# Designing a minibinder for a DUF3168 domain-containing protein

Target, a DUF3168 domain-containing protein from Pseudomonadota (possibly a single domain): MYPPVFELLSASSTVAGYVDERIYPHGYAPQRVTVPYVTWDVMGGAPENNLTAVPDTDSIVVRVRVWSDDAQAIYAIGQAVRDCLEPEAHMEDVPMTGRDPETLRAWLAMTFRFWTARFDATSSSS

Starting binder: SLEEELKIKNEIKELIEEGLSGEEIVEKFRKEGLSAKYVESLVYLVIVEEMEREQDEYIKRKQQ

Modelled complex:
Amino acid sequence: MYPPVFELLSASSTVAGYVDERIYPHGYAPQRVTVPYVTWDVMGGAPENNLTAVPDTDSIVVRVRVWSDDAQAIYAIGQAVRDCLEPEAHMEDVPMTGRDPETLRAWLAMTFRFWTARFDATSSSS
Amino acid sequence: SLEEELKIKNEIKELIEEGLSGEEIVEKFRKEGLSAKYVESLVYLVIVEEMEREQDEYIKRKQQ
């Protein structure tokens, strides 16, 4: 089984208190989503730190972004995300923040590396 | 073709679940004559698609 990002985040009562189940794949949220919310996407080959082309399948890097109308709130929500993901992953880079000029939403991005051996519950005995 | 691509993606999924690294998977298909870059993109897509599928299934189980 791959890193169960949604399950890990939604199991945290602190994260759920902020975002409920508003946790979306592919870095996209539905139109008219209620803030705050979380998005995630898998990073593979896209960052060009050395042009290594193949994603590492024994570790998967996931970018998690927190979005809110309240720029201070993203830090509290980001800490809640870290608290539930860091037991299972390493945060590799310093968190980045910004504000979307179109929606005016503040965002905080964190990058987590998960090692798939910890989650390989779907390994078929073969 | 699209059918061949789906077959390769299913094989990649099985290899990942067996514990092969991305480098090992690319090498396997390179020996079969496929472009390394092509296989690399398919490994990435399999990972992303499987993680999305697992989230969708988890949500469905919670919704009854």

All structures here were modelled, and the binding outcomes are predictions drawn from them rather than measurements.

## The third helix near target Y2

After E54I, the binder was predicted to hold the target more loosely than the parent sequence, here the starting design. E54, in the binder's third helix, had rested against target Y2, and the mutant could not be placed reliably. Isoleucine is branched near the backbone and nonpolar, and either property may have suited this site poorly.

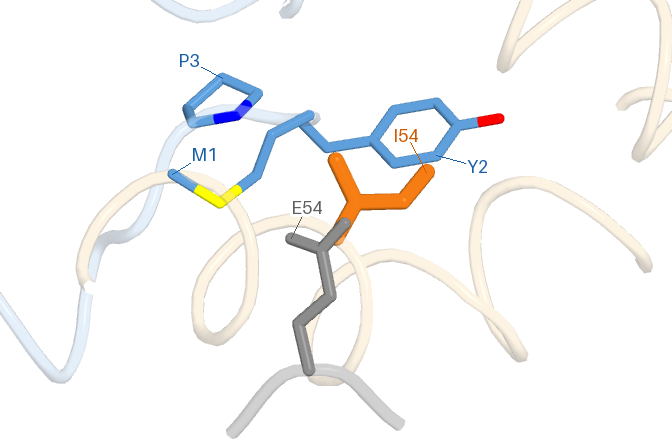
E54I on the parent's pose near target M1, Y2 and P3, with the old side chain gray, the new one orange and target residues blue. Throughout, dashed lines are the polar contacts of just the one model drawn; a bond that most other predictions lack is treated as absent in the text.

I47F disfavored binding in the prediction. Binder I47 had fitted against target Y2 and I60, but phenylalanine left the binding mode uncertain. Both side chains are hydrophobic, so the ring's size or shape was the likely difficulty.

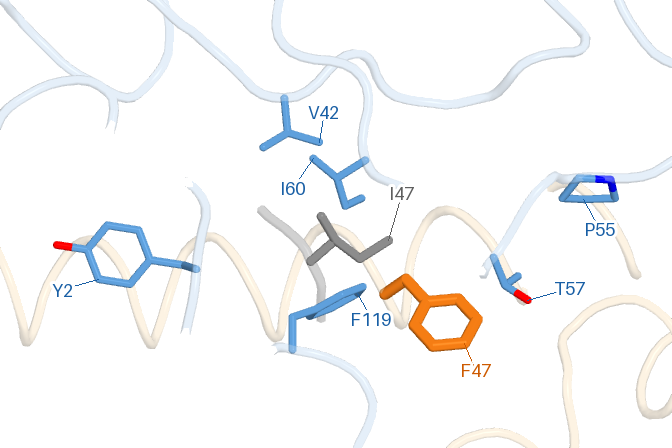
I47F among target Y2, V42, P55, T57, I60 and F119.

Y44F+E50L+K62H was a predicted loss for binding. Binder Y44 had lain against target V42 and G44 and hydrogen-bonded to the V42 backbone, E50 had touched target Y2, and K62 had formed a salt bridge with target E21. The mutant, which gave no dependable complex, lacked both the hydroxyl and the reliable positive charge, but no single edit could be blamed.

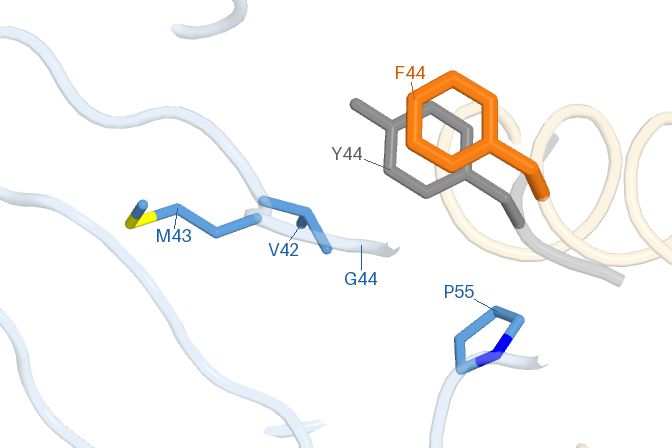
Y44F on the parent's pose, with target V42, M43, G44 and P55.

The model suggested that E54Y left affinity lower than before. With an aromatic ring replacing the glutamate beside target Y2, no clear binding mode emerged. As isoleucine had also fared worse, position 54 seemed to prefer a slender, flexible, polar side chain.

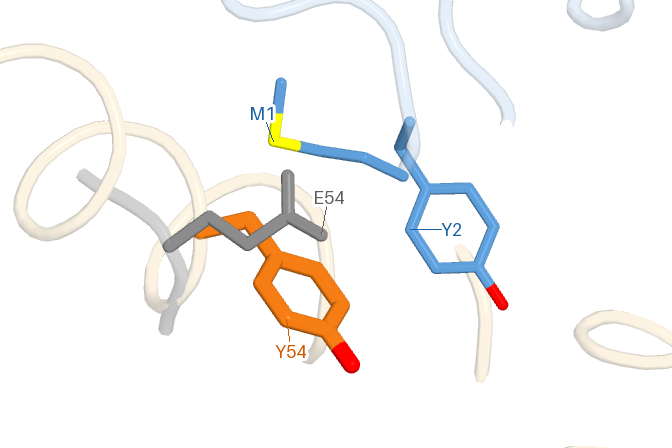
E54Y on the parent's pose, beside target M1 and Y2.

## The binder's three helices

With E18D, the binder likely ranked alongside the parent sequence in predicted binding. Neither acid made a lasting contact with the target from this first-helix position, so shortening the side chain presumably mattered little. The edit was not kept.

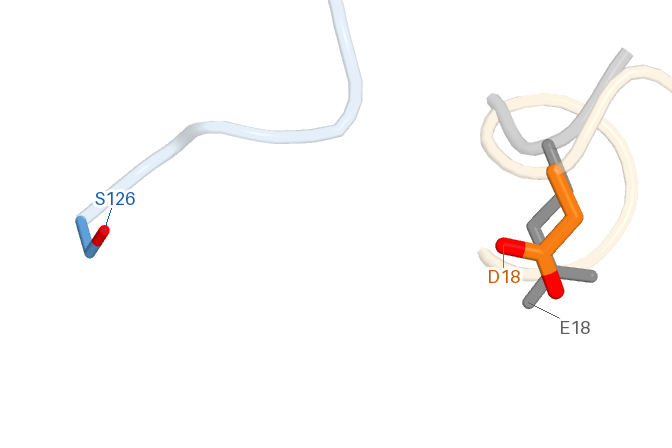
E18D, shown with target S126.

After E17L+V48T+E54I, the binder was expected to grip more weakly than the parent sequence. Binder E17 had had no consistent partner, while V48 had touched target V42 and E54 target Y2. The mutant's placement was unreliable. Since E54I had been unfavorable alone, little could be learned about the other two edits.

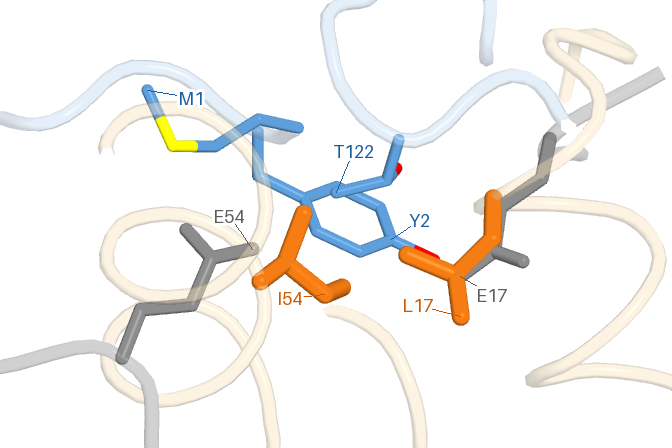
E54I and E17L on the parent's pose, with target M1, Y2 and T122.

E23M+Y44D+Y58H worked against predicted binding. Binder E23 had met target V54, Y44 had covered target V42 and G44, and Y58 had leaned on target F6 and E7. No trustworthy arrangement replaced these contacts. Exchanging both tyrosines for smaller, more polar residues plausibly cost contact surface, though the edits were not separated.

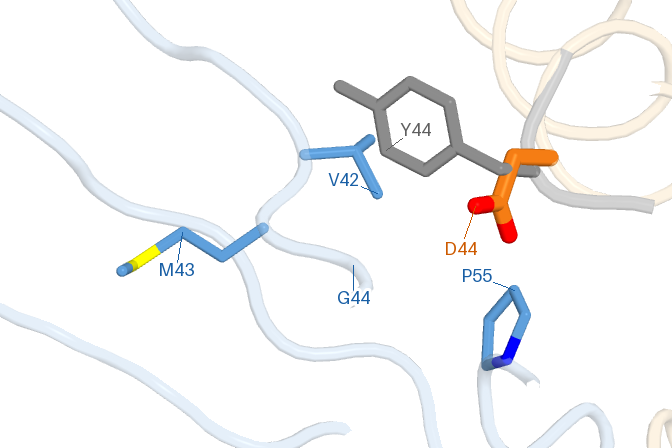
Y44D on the parent's pose, with target V42, M43, G44 and P55.

## Target W40 and the amino terminus

E52A was a computed gain for binding, and the mutant became the parent sequence. Binder E52 had pressed against target P25 and H26 and hydrogen-bonded to H26, whereas alanine only grazed P25 and W40. The lost contacts did not explain the gain. Perhaps holding a charge beside these largely nonpolar rings had cost more than the hydrogen bond repaid.

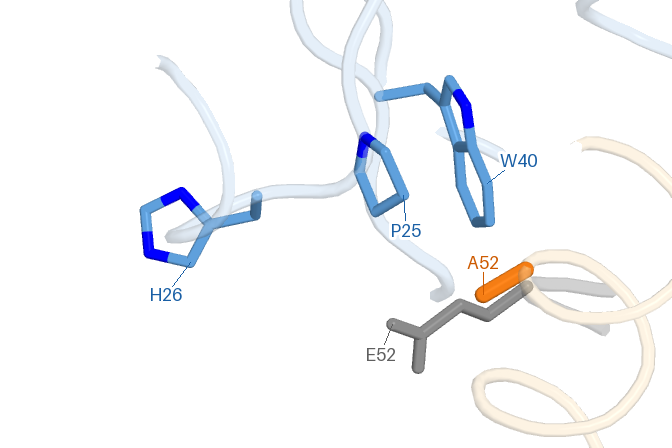
E52A near target P25, H26 and W40.

The model suggested that M51K left affinity far lower than before. Binder M51 had nestled among target Y2, P3, W40 and V42, and with lysine the complex was no longer well defined. The two side chains have similar reach, so the likely penalty was burying a charge in a hydrophobic pocket.

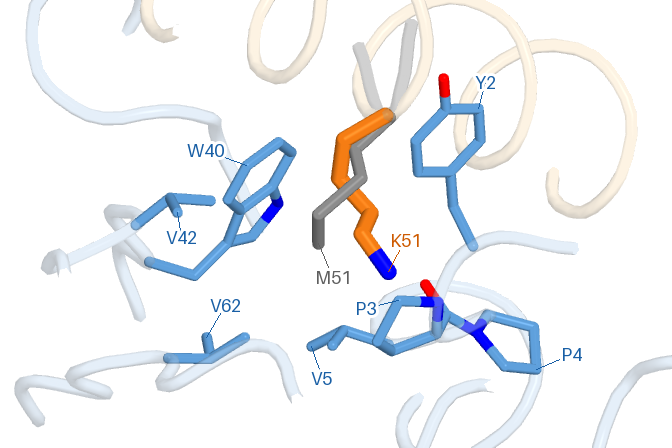
M51K on the parent's pose, among target Y2, P3, W40, V42 and their neighbors.

With E17Q, predicted binding stayed level with the parent sequence, which was retained. Glutamate and glutamine both just brushed target M1, suggesting that charge mattered little at this edge. Binder Y44 also lost its contact with target V42, at no evident cost.

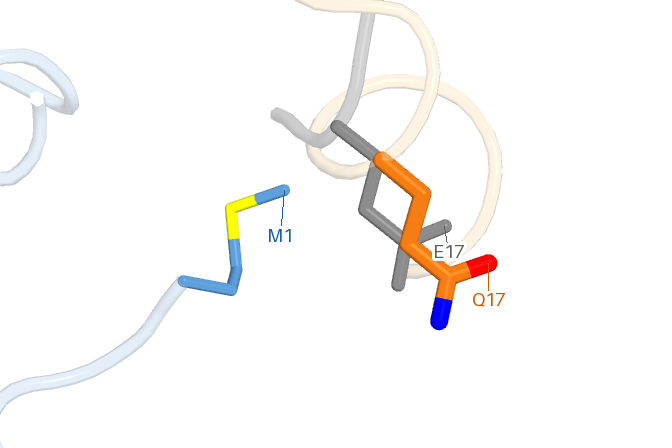
E17Q beside target M1.

After Q55L, the binder was predicted to hold on far more loosely than the parent sequence. Binder Q55 had lain against target F6 while hydrogen-bonding to W40 and the backbone of I23. Leucine offers nonpolar surface but cannot make those bonds, which probably explains why the mutant found no convincing position.

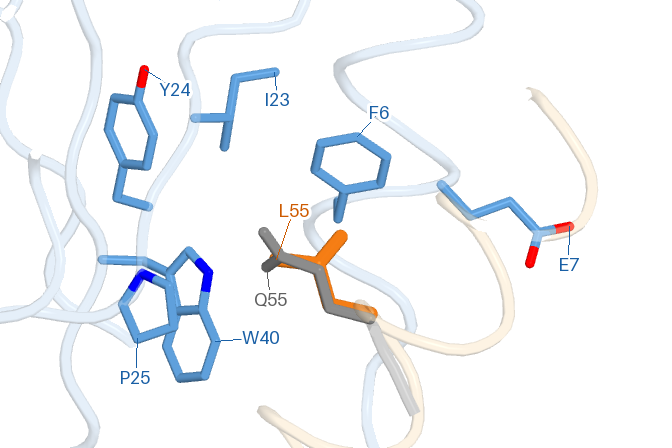
Q55L on the parent's pose, with target F6, I23, W40 and nearby residues.

## The target loop from A53 to T57

E23L had a neutral influence on computed binding and was set aside. At this position in the binder's second helix, both side chains only skimmed target V54. The contact was apparently too light for a hydrophobic residue to help.

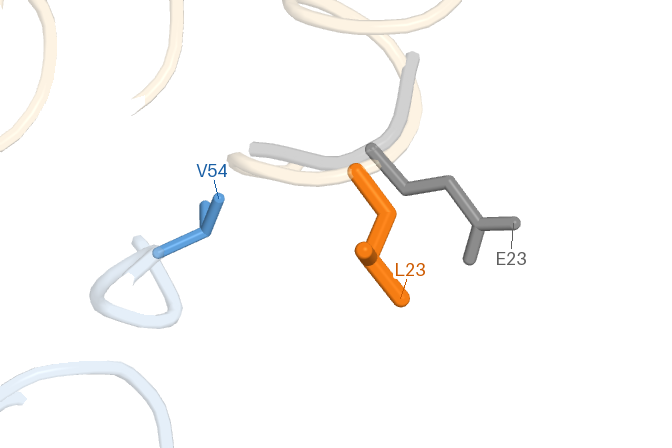
E23L beside target V54.

I25R was a non-event for predicted binding and was also dropped. Binder I25 had scarcely reached target T57, while arginine hydrogen-bonded to T57 and the backbone of P55. However, it brought a positive charge near target R118, and binder L20 lost its backbone hydrogen bond to T57. The gains and costs may have cancelled.

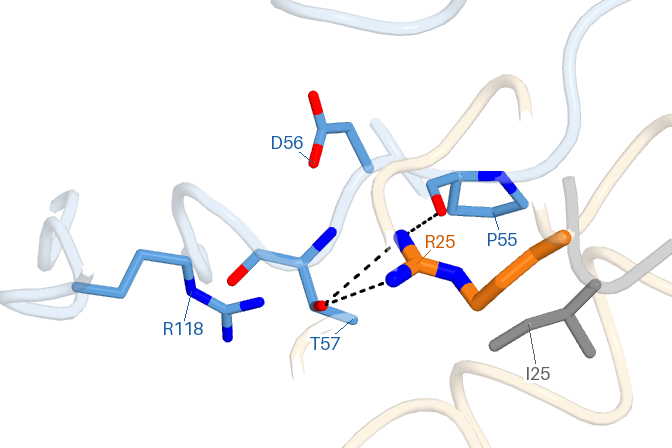
I25R with target P55, D56, T57 and R118.

The model suggested that E40S left affinity higher than before, and the edit joined E52A in the parent sequence. Binder E40 had rested on target V54, and serine sat against P55 instead. A small, uncharged residue may have fitted this nonpolar stretch of loop better. The contacts gave no full explanation, since binder I16, Y44 and E54 lost touch with target T57, V42 and Y2, respectively.

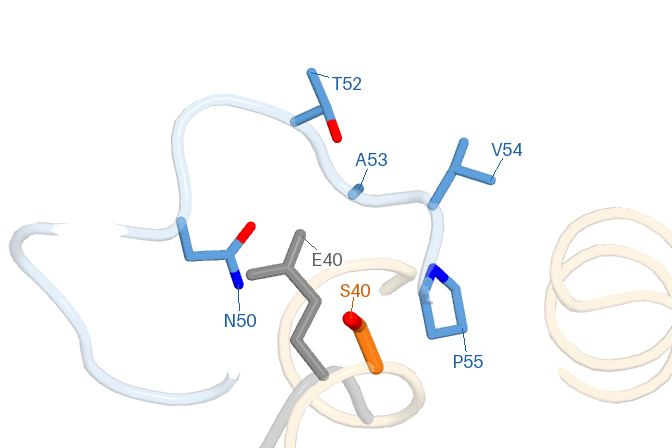
E40S beside the target loop, including A53, V54 and P55.

## The target strand from W40 to V42 and its surroundings

With V48Q, the binder was expected to rank above the parent sequence, and the edit was carried forward. Valine had simply touched target V42. Glutamine lay along D41 and V42 and hydrogen-bonded to the V42 backbone, while binder A52 settled against target P25 and E54 regained target Y2. An exposed strand offers backbone groups to a polar side chain, and glutamine seemed to have the reach to use them.

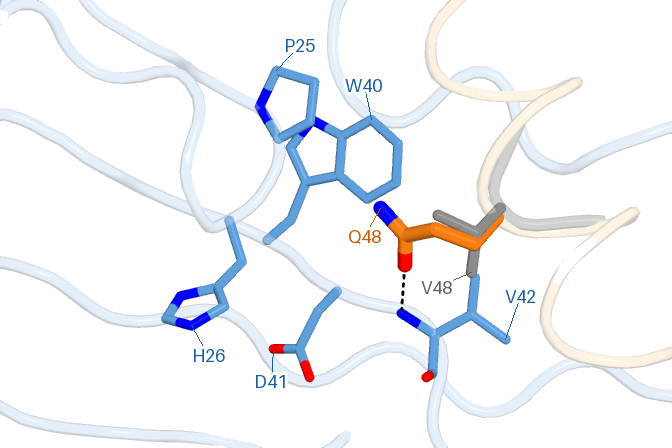
V48Q near target W40, D41 and V42, with P25 and H26.

After A52V+E54Q+Q63N, the binder was predicted to hold on more tightly than the parent sequence, and all three edits were kept. At position 52, alanine had contacted target P25, and valine added Y28 and W40. Q54 stayed against target Y2 and gained a hydrogen bond to its backbone, consistent with a preference for a slender polar residue. Position 63 made no persistent contact in either form. The new contacts at 52 and 54 were plausible contributors, but neither edit was isolated.

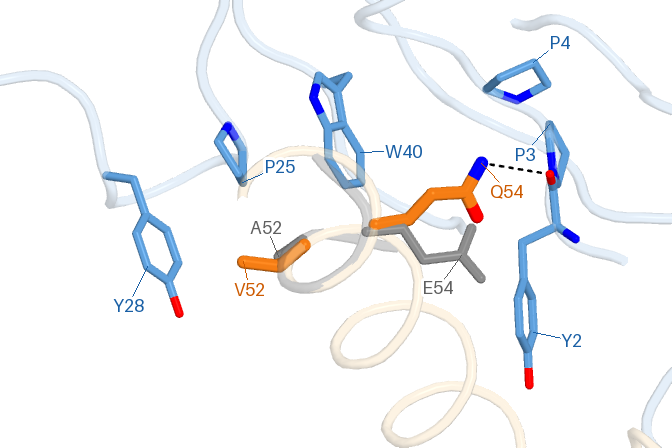
A52V and E54Q with target Y2, P3, P4, P25, Y28 and W40.

## The start of the second helix

G22E disfavored binding in the model and was discarded. The backbone of binder G22 had hydrogen-bonded to target T57, but glutamate made no stable contact. Binder L20 also lost its backbone bond to T57, and E23 and V26 came away from target V54 and P55. Glycine probably allowed a close approach that a larger side chain obstructed.

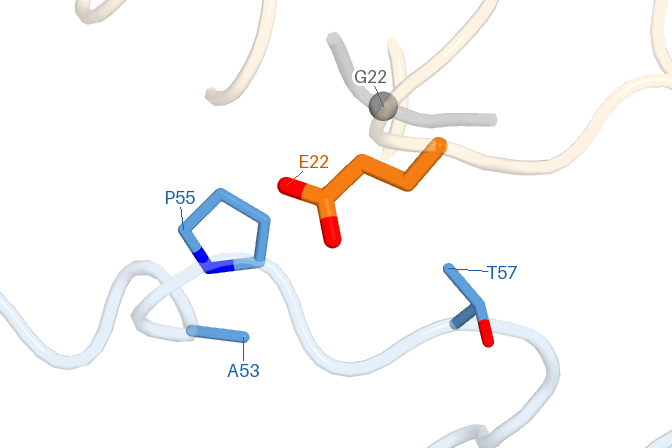
G22E near target A53, P55 and T57.

## What this target wants from a binder

The best design carried E40S+V48Q+E52V+E54Q+Q63N relative to the start. It was predicted to bind far better than the starting design, with a confidently modelled interface.

Final binder: SLEEELKIKNEIKELIEEGLSGEEIVEKFRKEGLSAKYVSSLVYLVIQEEMVRQQDEYIKRKNQ

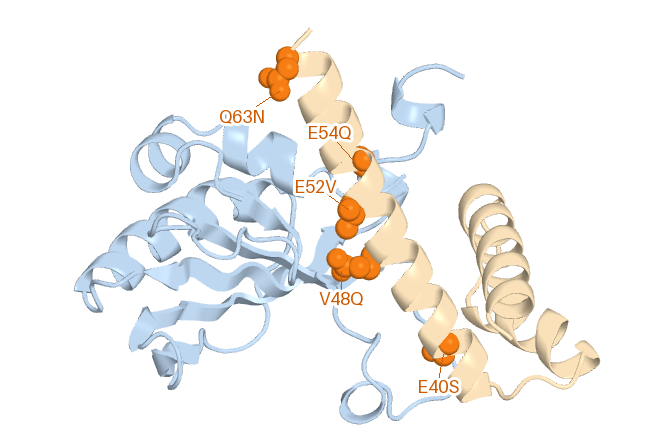
The final complex, with the target pale blue, the binder pale orange and the side chains changed from the start as orange spheres.

The binder's third helix carried most of the interface. At its center, the predictions favored hydrophobic side chains of suitable shape: M51 in the pocket of target Y2, P3, W40 and V42, and I47 against Y2, V42 and I60. Position 52 did better with a small nonpolar residue than with glutamate.

Around that core, the predictions favored glutamines able to hydrogen-bond to the target: Q55 to I23 and W40, Q48 to V42, and, less certainly, Q54 to Y2. Binder Y44, E50, Y58 and K62 also stayed at the interface, though they were altered only in combinations. Along the target loop, small residues were preferred, with S40 beside P55 and G22 letting the backbone reach T57. Single edits at binder positions 17, 18, 23 and 25 made little difference.

The changes to avoid, by these predictions, were lysine at 51, leucine at 55, phenylalanine at 47, isoleucine or tyrosine at 54, and glutamate at 22.